# Fitting a minibinder to a pyridoxamine 5'-phosphate oxidase domain

An arginine reaches out from a β-strand, its charged tip surrounded by aromatic rings and small nonpolar side chains. It marks our site on a pyridoxamine 5'-phosphate oxidase N-terminal domain-containing protein from unclassified Chloroflexota. All structures here are computer models, and all binding effects are predicted from them rather than measured.

The target sequence: MPSAIDLSEFASRVDAARDDGCPMVLATAADGQPDVSLRGSMMVWDKDHLAFWERSFLESYDFLLRNPKVAVFYHCPPKKERQLRFYGEARAVSDPELRERIWDRVVESEKHADPDHKGVPFLIRIDRVRLARDVVQQRG

The starting binder, 67 residues with two helices: HNFDDFDFDDPDYSEFFRELQEFLRKKLAEFRKRQGAKGEVTPEAIIDFLEEYWDDFEDFFAEWRRR

Predicted starting complex, target first:
């Protein structure tokens, strides 16, 4: 039986993914069109949320303006970790103080790409987590 | 960058991310063909499809590591 959502359980994998050479995959969709993108800034923000720093403003960003549903995929064969799938809804952060708090936690390797903080942080409220084939966490 | 054993500005590392993105885009085209006229396209369906092709991802990582 799945546990309640507590993303802290996965923080060591998610927060290290970019530097481990295993950037996480963000899946988005709008109007019947799919998109996937690599998100080196993906992090566990708190027990309920992932966060990432959007700086490219490509298809996934445009799709999220119309459809907040997302799925996020962790796969790191070199680390021999089992794959994780996170499902939830993403929203852009407009609060300036929260925006900078998210920036401060972006992995250092991604900060070089946006030295003027021009990007937009997103929070993803997660409602279900799968470890391999099993749903291990879900929101009650 | 400050880390000698990690070069986050390495062109090969940046090229790896671009190539991985292109690989994933090609798998999305395959996803669209498998879904056919049903046309249901959701983030969950996309990720579940990518997981199904797990061995293809491992082959991609192995080829990149040989560079």
């Amino acid at each position: 039986m799945p546990s309640a959502i507590d993303l802290s359980e996965f923080a060591s994998r998610v927060d290290a993914a970019r530097d481990d050479g295993c950037p996480m995959v963000l899946a988005t969709a709008a109007d019947g069109q799919p998109d996937v993108s690599l998100r080196g800034s993906m992090m566990v923000w708190d027990k309920d949320h992932l966060a990432f720093w959007e700086r490219s403003f490509l298809e996934s960003y445009d799709f999220l303006l119309r459809n907040p549903k997302v799925a996020v995929f962790y796969h790191c064969p070199p680390k021999k970790e089992r794959q994780l799938r996170f499902y939830g809804e993403a929203r852009a952060v407009s609060d300036p103080e929260l925006r900078e708090r998210i920036w401060d936690r972006v992995v250092e390797s991604e900060k070089h790409a946006d030295p003027d903080h021009k990007g937009v942080p997103f929070l993803i409220r997660i409602d279900r987590v799968r470890l391999a084939r099993d749903v291990v966490q879900q929101r009650g | 960058h400050n880390f000698d054993d990690f070069d986050f500005d390495d062109p090969d590392y940046s090229e790896f991310f671009r190539e991985l993105q292109e690989f994933l885009r090609k798998k999305l085209a395959e996803f669209r063909k498998r879904q056919g006229a049903k046309g249901e396209v959701t983030p969950e369906a996309i990720i579940d499809f990518l997981e199904e092709y797990w061995d293809d991802f491992e082959d991609f990582f192995a080829e990149w590591r040989r560079r």

Each mutant is built on and compared with the template, the best design so far. Mutations are always in the binder.

## 1. Positions 1, 50 and 61

With tyrosine in place of His1, lysine in place of Leu50 and glutamate in place of Phe61, predicted binding is sharply reduced. No reliable complex emerges. Leu50 grazes the target's Val25 and Val36, and Phe61 rests on its Pro77, so charges may be unwelcome at these nonpolar spots.

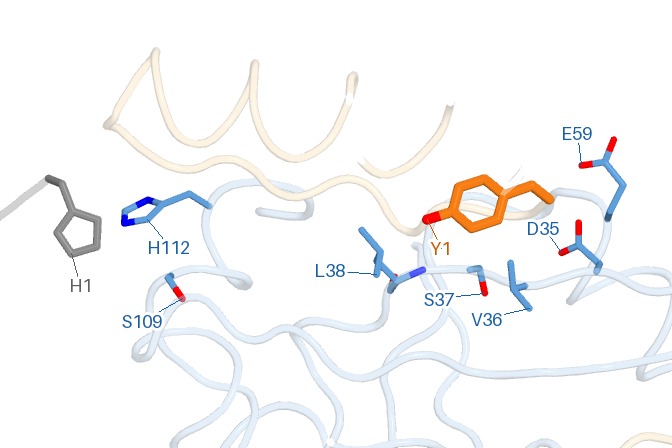
Tyr1, overlaid on the earlier pose near target Leu38 and His112, with the old side chain gray, the new orange and target residues blue. Throughout, dashed lines are the polar contacts of just the one model drawn; the discussion ignores those that don't recur across predictions.

## 2. Positions 28, 32 and 44

Phenylalanine replaces Leu28, glutamine Arg32 and leucine Glu44. The modelled interaction gets much weaker, with no trustworthy pose. In the template, Leu28 and Arg32 flank the target's Pro34, while Glu44 forms a salt bridge with its Arg128. Any of the three changes could be responsible.

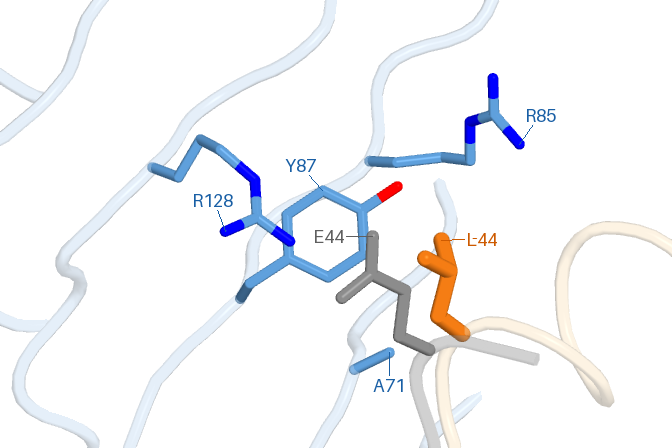
Leucine in place of Glu44, with target Tyr87 and Arg128.

## 3. Positions 17, 28 and 54

Carrying valine in place of Phe17, histidine in place of Leu28 and serine in place of Trp54, this mutant is predicted to bind far more weakly. Its placement is uncertain. Serine probably cannot cover the surface that tryptophan spans across the target's Phe73, His75 and Gln83, though the other mutations also remove nonpolar side chains from the interface.

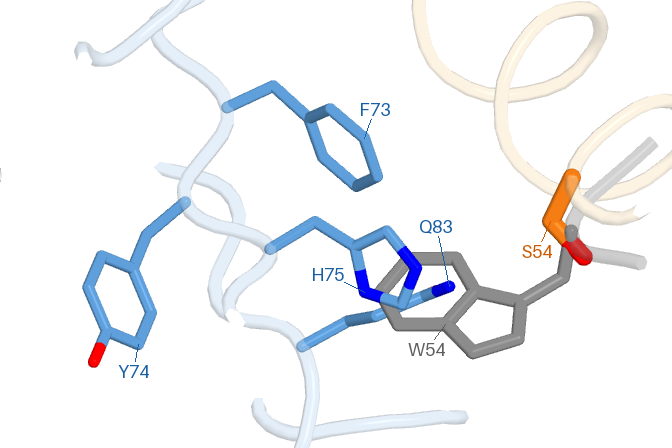
Serine in place of Trp54, with target Phe73, His75 and Gln83.

## 4. Positions 8, 9 and 43

Arginine replaces Phe8, glutamine Asp9 and leucine Pro43, and predicted binding falls steeply. Pro43, early in the second helix, nestles between the target's 27–29 and 69–71 stretches. Leucine loses touch with target Ala29 and Ala71 and the binder shifts, suggesting a poor fit. Arg8 reaches the target's His112, apparently without compensating.

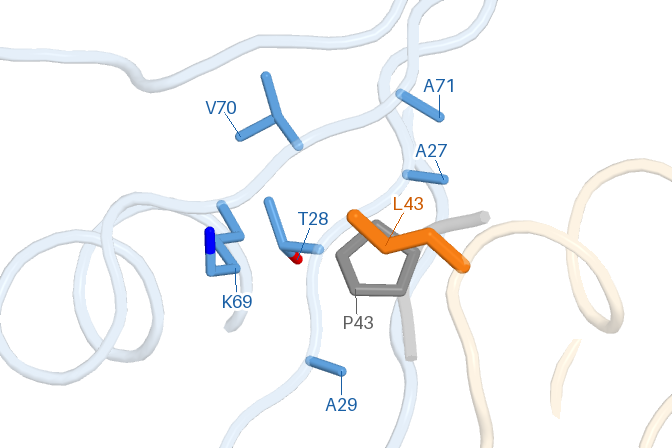
Leucine in place of Pro43, with target Ala27, Ala29 and Ala71.

## 5. Positions 1, 32 and 43

Glutamine goes in place of both His1 and Arg32, and lysine in place of Pro43. The modelled interaction is much weaker, and no convincing arrangement appears. Lysine brings length and charge to proline's snug niche, while replacing Arg32 puts its hydrogen bond to the target's Gly32 backbone at risk.

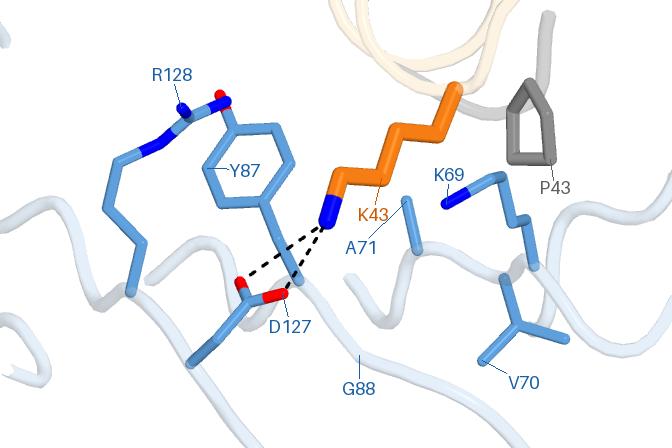
Lysine in place of Pro43, with target Lys69, Ala71 and Tyr87.

## 6. Positions 16 and 44

With histidine in place of Phe16 and aspartate in place of Glu44, predicted binding is essentially unchanged. The shorter acid still reaches the target's Tyr87 and Arg128. His16 adds a hydrogen bond to the target's Gly21 backbone, while binder Asp48 loses its salt bridge to target Arg130. The template stays.

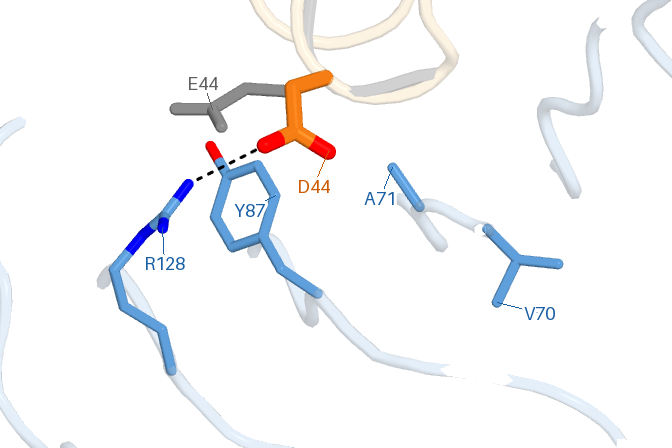
Aspartate in place of Glu44, with target Tyr87 and Arg128.

## 7. Positions 43, 44 and 54

Tryptophan replaces Pro43, isoleucine Glu44 and threonine Trp54. This mutant is predicted to bind much more weakly and cannot be placed with confidence. It plausibly crowds proline's niche, while also removing a charge pair and a broad aromatic contact.

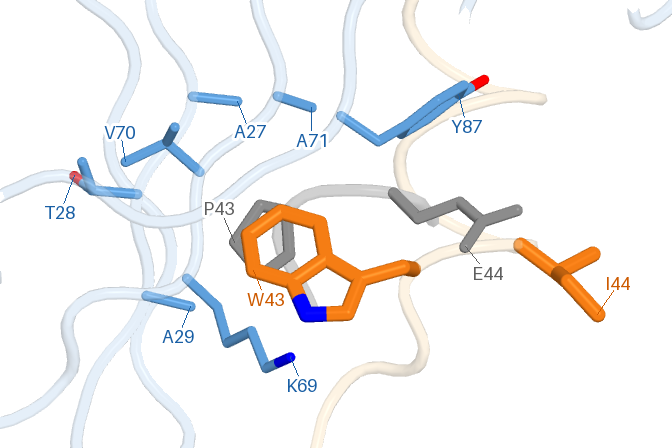
Trp43 and Ile44 overlaid on the earlier pose, with target Ala27, Ala71 and Tyr87.

## 8. Positions 43 and 65

Leucine in place of Pro43, now with phenylalanine in place of Arg65, greatly reduces predicted binding. The model finds no dependable pose. Arg65 only brushes the target's Pro78, so suspicion falls on the proline, although no mutant changes it alone.

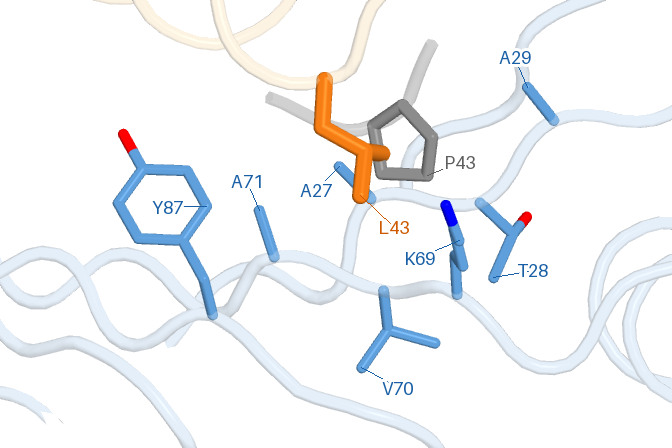
Leucine in place of Pro43, with target Ala27, Lys69 and Ala71.

## 9. Positions 17 and 51

With lysine in place of Phe17 and aspartate in place of Glu51, predicted binding is improved. The binder shifts, and position 17 trades contact with the target's Pro23 for salt bridges to its Asp35 and Glu59. Asp51 keeps the hydrogen bond to target Gln83, touches Phe73 and forms a salt bridge with Arg85, the arginine amid the rings. Either new charge pairing could explain the gain. Both mutations enter the template.

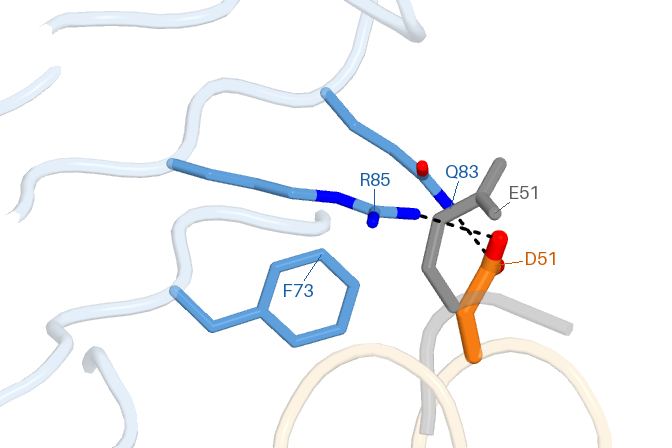
Aspartate in place of Glu51, with target Phe73, Gln83 and Arg85.

## 10. Positions 6 and 16

Tryptophan replaces Phe6 and leucine Phe16, leaving the modelled interaction about as strong. Neither phenylalanine has a steady partner in this template, and Trp6 only skims the target's Arg18 and Leu38. Binder Asp7 gains a salt bridge to target Arg55, but neither mutation is kept.

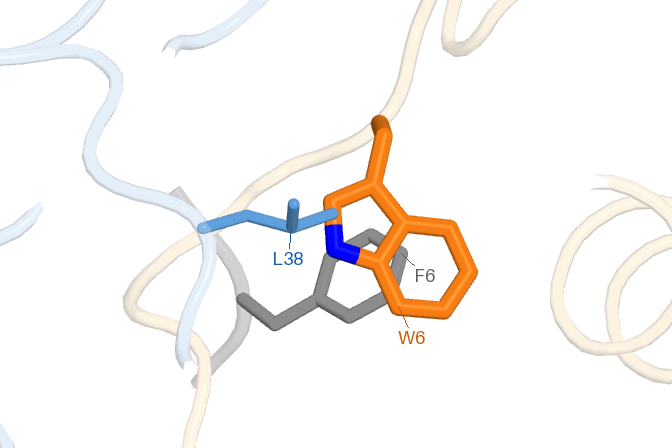
Tryptophan in place of Phe6 near target Leu38, with the old binder overlaid on the new pose.

## 11. Positions 17, 44 and 57

Proline goes in place of Lys17, glutamine in place of Glu44 and tyrosine in place of Phe57. Predicted binding is greatly reduced. Pro17 loses lysine's salt bridges and may distort the first helix. Gln44 holds the target's Arg128 by a hydrogen bond instead of a charge pair, and Tyr57 leaves the target's nonpolar Val25, Val36 and Leu38 as the binder moves.

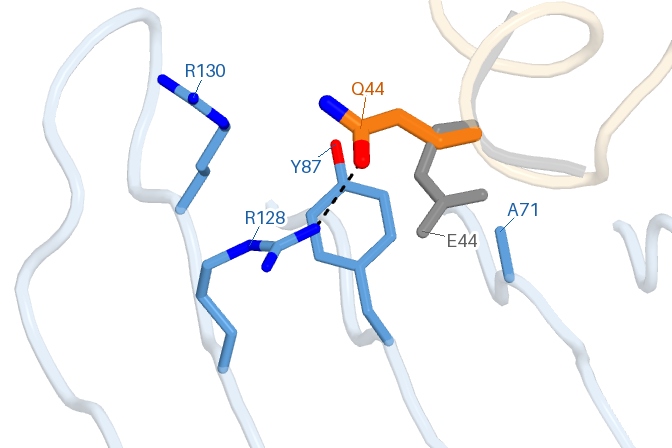
Glutamine in place of Glu44, with target Tyr87 and Arg128.

## 12. Positions 3, 24 and 54

With tryptophan in place of Phe3, valine in place of Leu24 and alanine in place of Trp54, the modelled interaction gets far weaker. Trp3 still meets the target's Leu38, but Val24 no longer reaches its Pro34 or Asp35, and Ala54 gives up its Val25, Phe73 and His75. The pose shifts, and lost side-chain bulk is a likely cause.

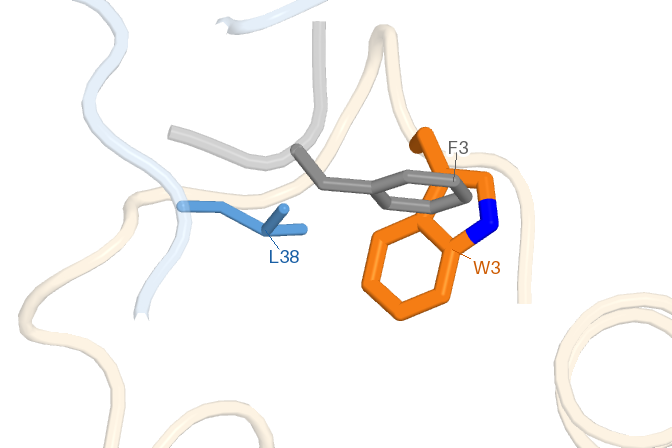
Tryptophan in place of Phe3 near target Leu38, with the old binder overlaid on the new pose.

## 13. Positions 27, 47 and 61

Leucine replaces Lys27, alanine Ile47 and tyrosine Phe61. This mutant is predicted to bind more tightly. Position 61 moves from the target's Leu38 to its Cys22, Pro77 and Pro78, and hydrogen-bonds to its Gly21 backbone, a role suited to tyrosine's hydroxyl.

Ala47 touches only the target's Arg85, giving up Ala27, Ala71 and Phe73, yet its small size may let the helix settle differently. Position 27 has no steady partner before or after. In the shifted pose, binder Lys17 loses its bridge to target Asp35. The three mutations share the credit and join the template.

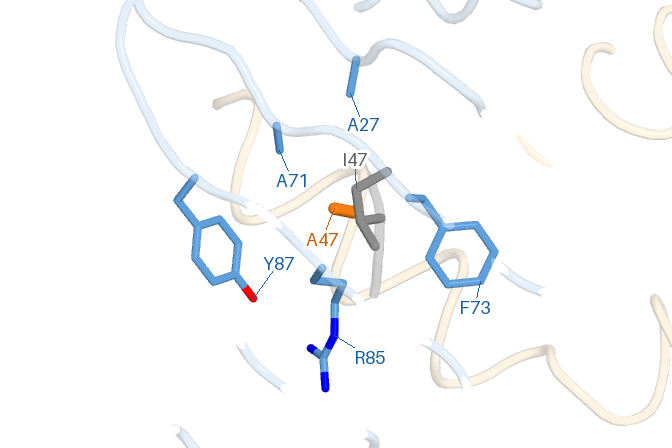
Alanine in place of Ile47, with target Ala71, Phe73 and Arg85.

## 14. Positions 44 and 50

Arginine in place of Glu44 and methionine in place of Leu50 leave predicted binding much the same. Met50 keeps leucine's contacts with the target's Val25 and Phe73. Arg44 still leans on target Tyr87 but brings a like charge close to Arg128, so the old salt bridge seems dispensable here. The template is retained.

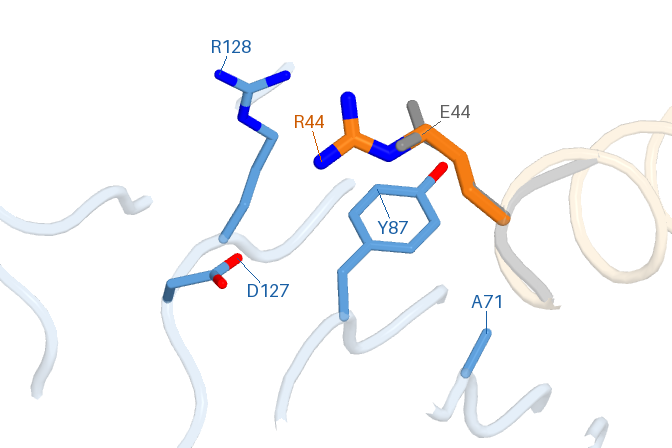
Arginine in place of Glu44, with target Tyr87 and Arg128.

## 15. Positions 3, 7 and 28

Leucine replaces Phe3, asparagine Asp7 and aspartate Leu28, and the modelled interaction weakens drastically. No credible pose remains. Leu28 lies along the target's Pro34, Asp35 and Val36, where an acid would face both nonpolar surface and a like charge. Phe3's contact with target Pro78 may matter too.

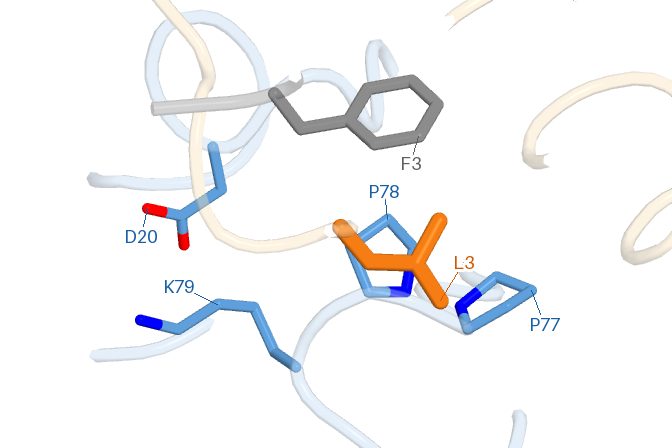
Leucine in place of Phe3, overlaid on the earlier pose near target Pro77 and Pro78.

## 16. Positions 16 and 50

With asparagine in place of Phe16 and methionine in place of Leu50, the binder is predicted to bind far more weakly. Met50 keeps its partners, as in mutant 14, which points toward Asn16. It loses contact with the target's Gly21, and the binder's Phe3, Phe8 and Lys17 lose contacts as the pose shifts. Histidine and leucine were tolerated here in earlier templates, where Phe16 was hardly engaged.

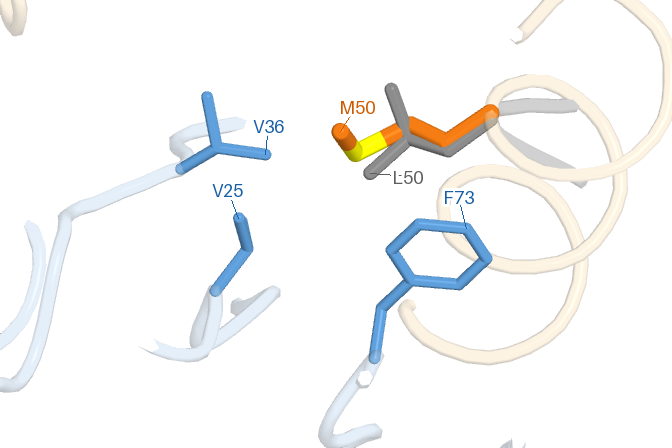
Methionine in place of Leu50, with target Val25, Val36 and Phe73.

## 17. Positions 7, 47 and 50

Alanine replaces Asp7, glycine Ala47 and lysine Leu50. Predicted binding is heavily reduced. Ala7, like aspartate, hardly reaches the target's Arg18. Gly47 makes a backbone hydrogen bond to target Arg85 but may loosen the helix, while Lys50 loses target Val25 and puts a charge beside Phe73. A new salt bridge from binder Asp48 to target Arg130 does not offset these changes.

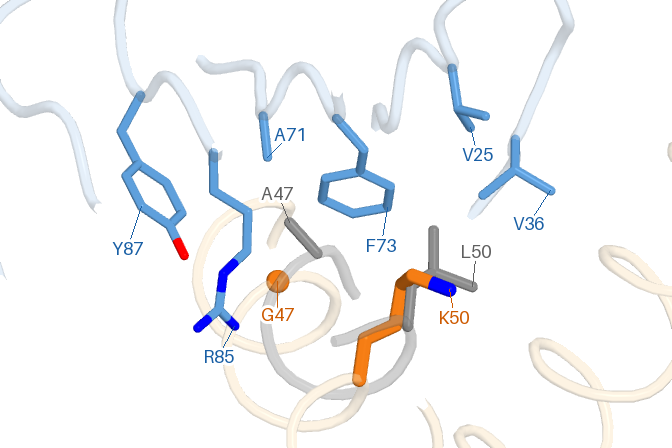
Lys50 and Gly47, with target Val25, Phe73 and Arg85.

## What this target wants

The best design is mutant 13, carrying Lys17, Leu27, Ala47, Asp51 and Tyr61. It is predicted to bind far more tightly than the starting design, with a confidently modelled interface.

The final sequence: HNFDDFDFDDPDYSEFKRELQEFLRKLLAEFRKRQGAKGEVTPEAIADFLDEYWDDFEDFYAEWRRR

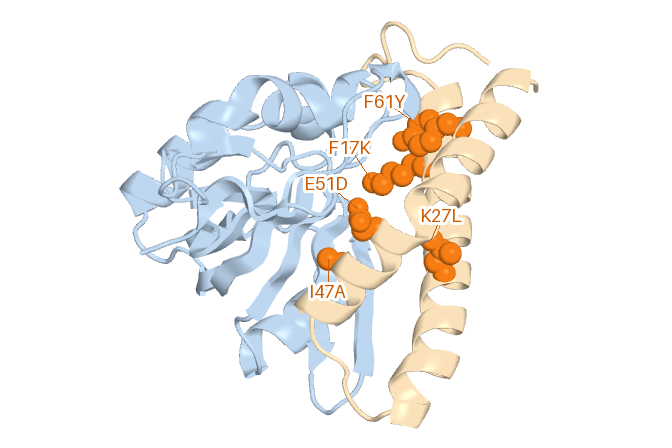
The final complex, with the target pale blue, the binder pale orange and side chains that differ from the start as orange spheres.

The predictions favor a compact proline at binder position 43 and nonpolar side chains at 24, 28 and 50, facing the target's Val25, Pro34, Val36 and Phe73. They favor large aromatics at 54 and 57, by the target's His75, and tyrosine at 61, reaching its Gly21 backbone. The target's Arg85 is met by the binder's Asp48, Asp51 and small Ala47. Position 44 accepts either charge, while the final pose appears to prefer keeping Phe16.

The changes to avoid are larger residues at 43, small ones at 54, and charges at 28 or 50. Because the mutations always come in groups, these preferences are inferred from recurring patterns rather than isolated effects.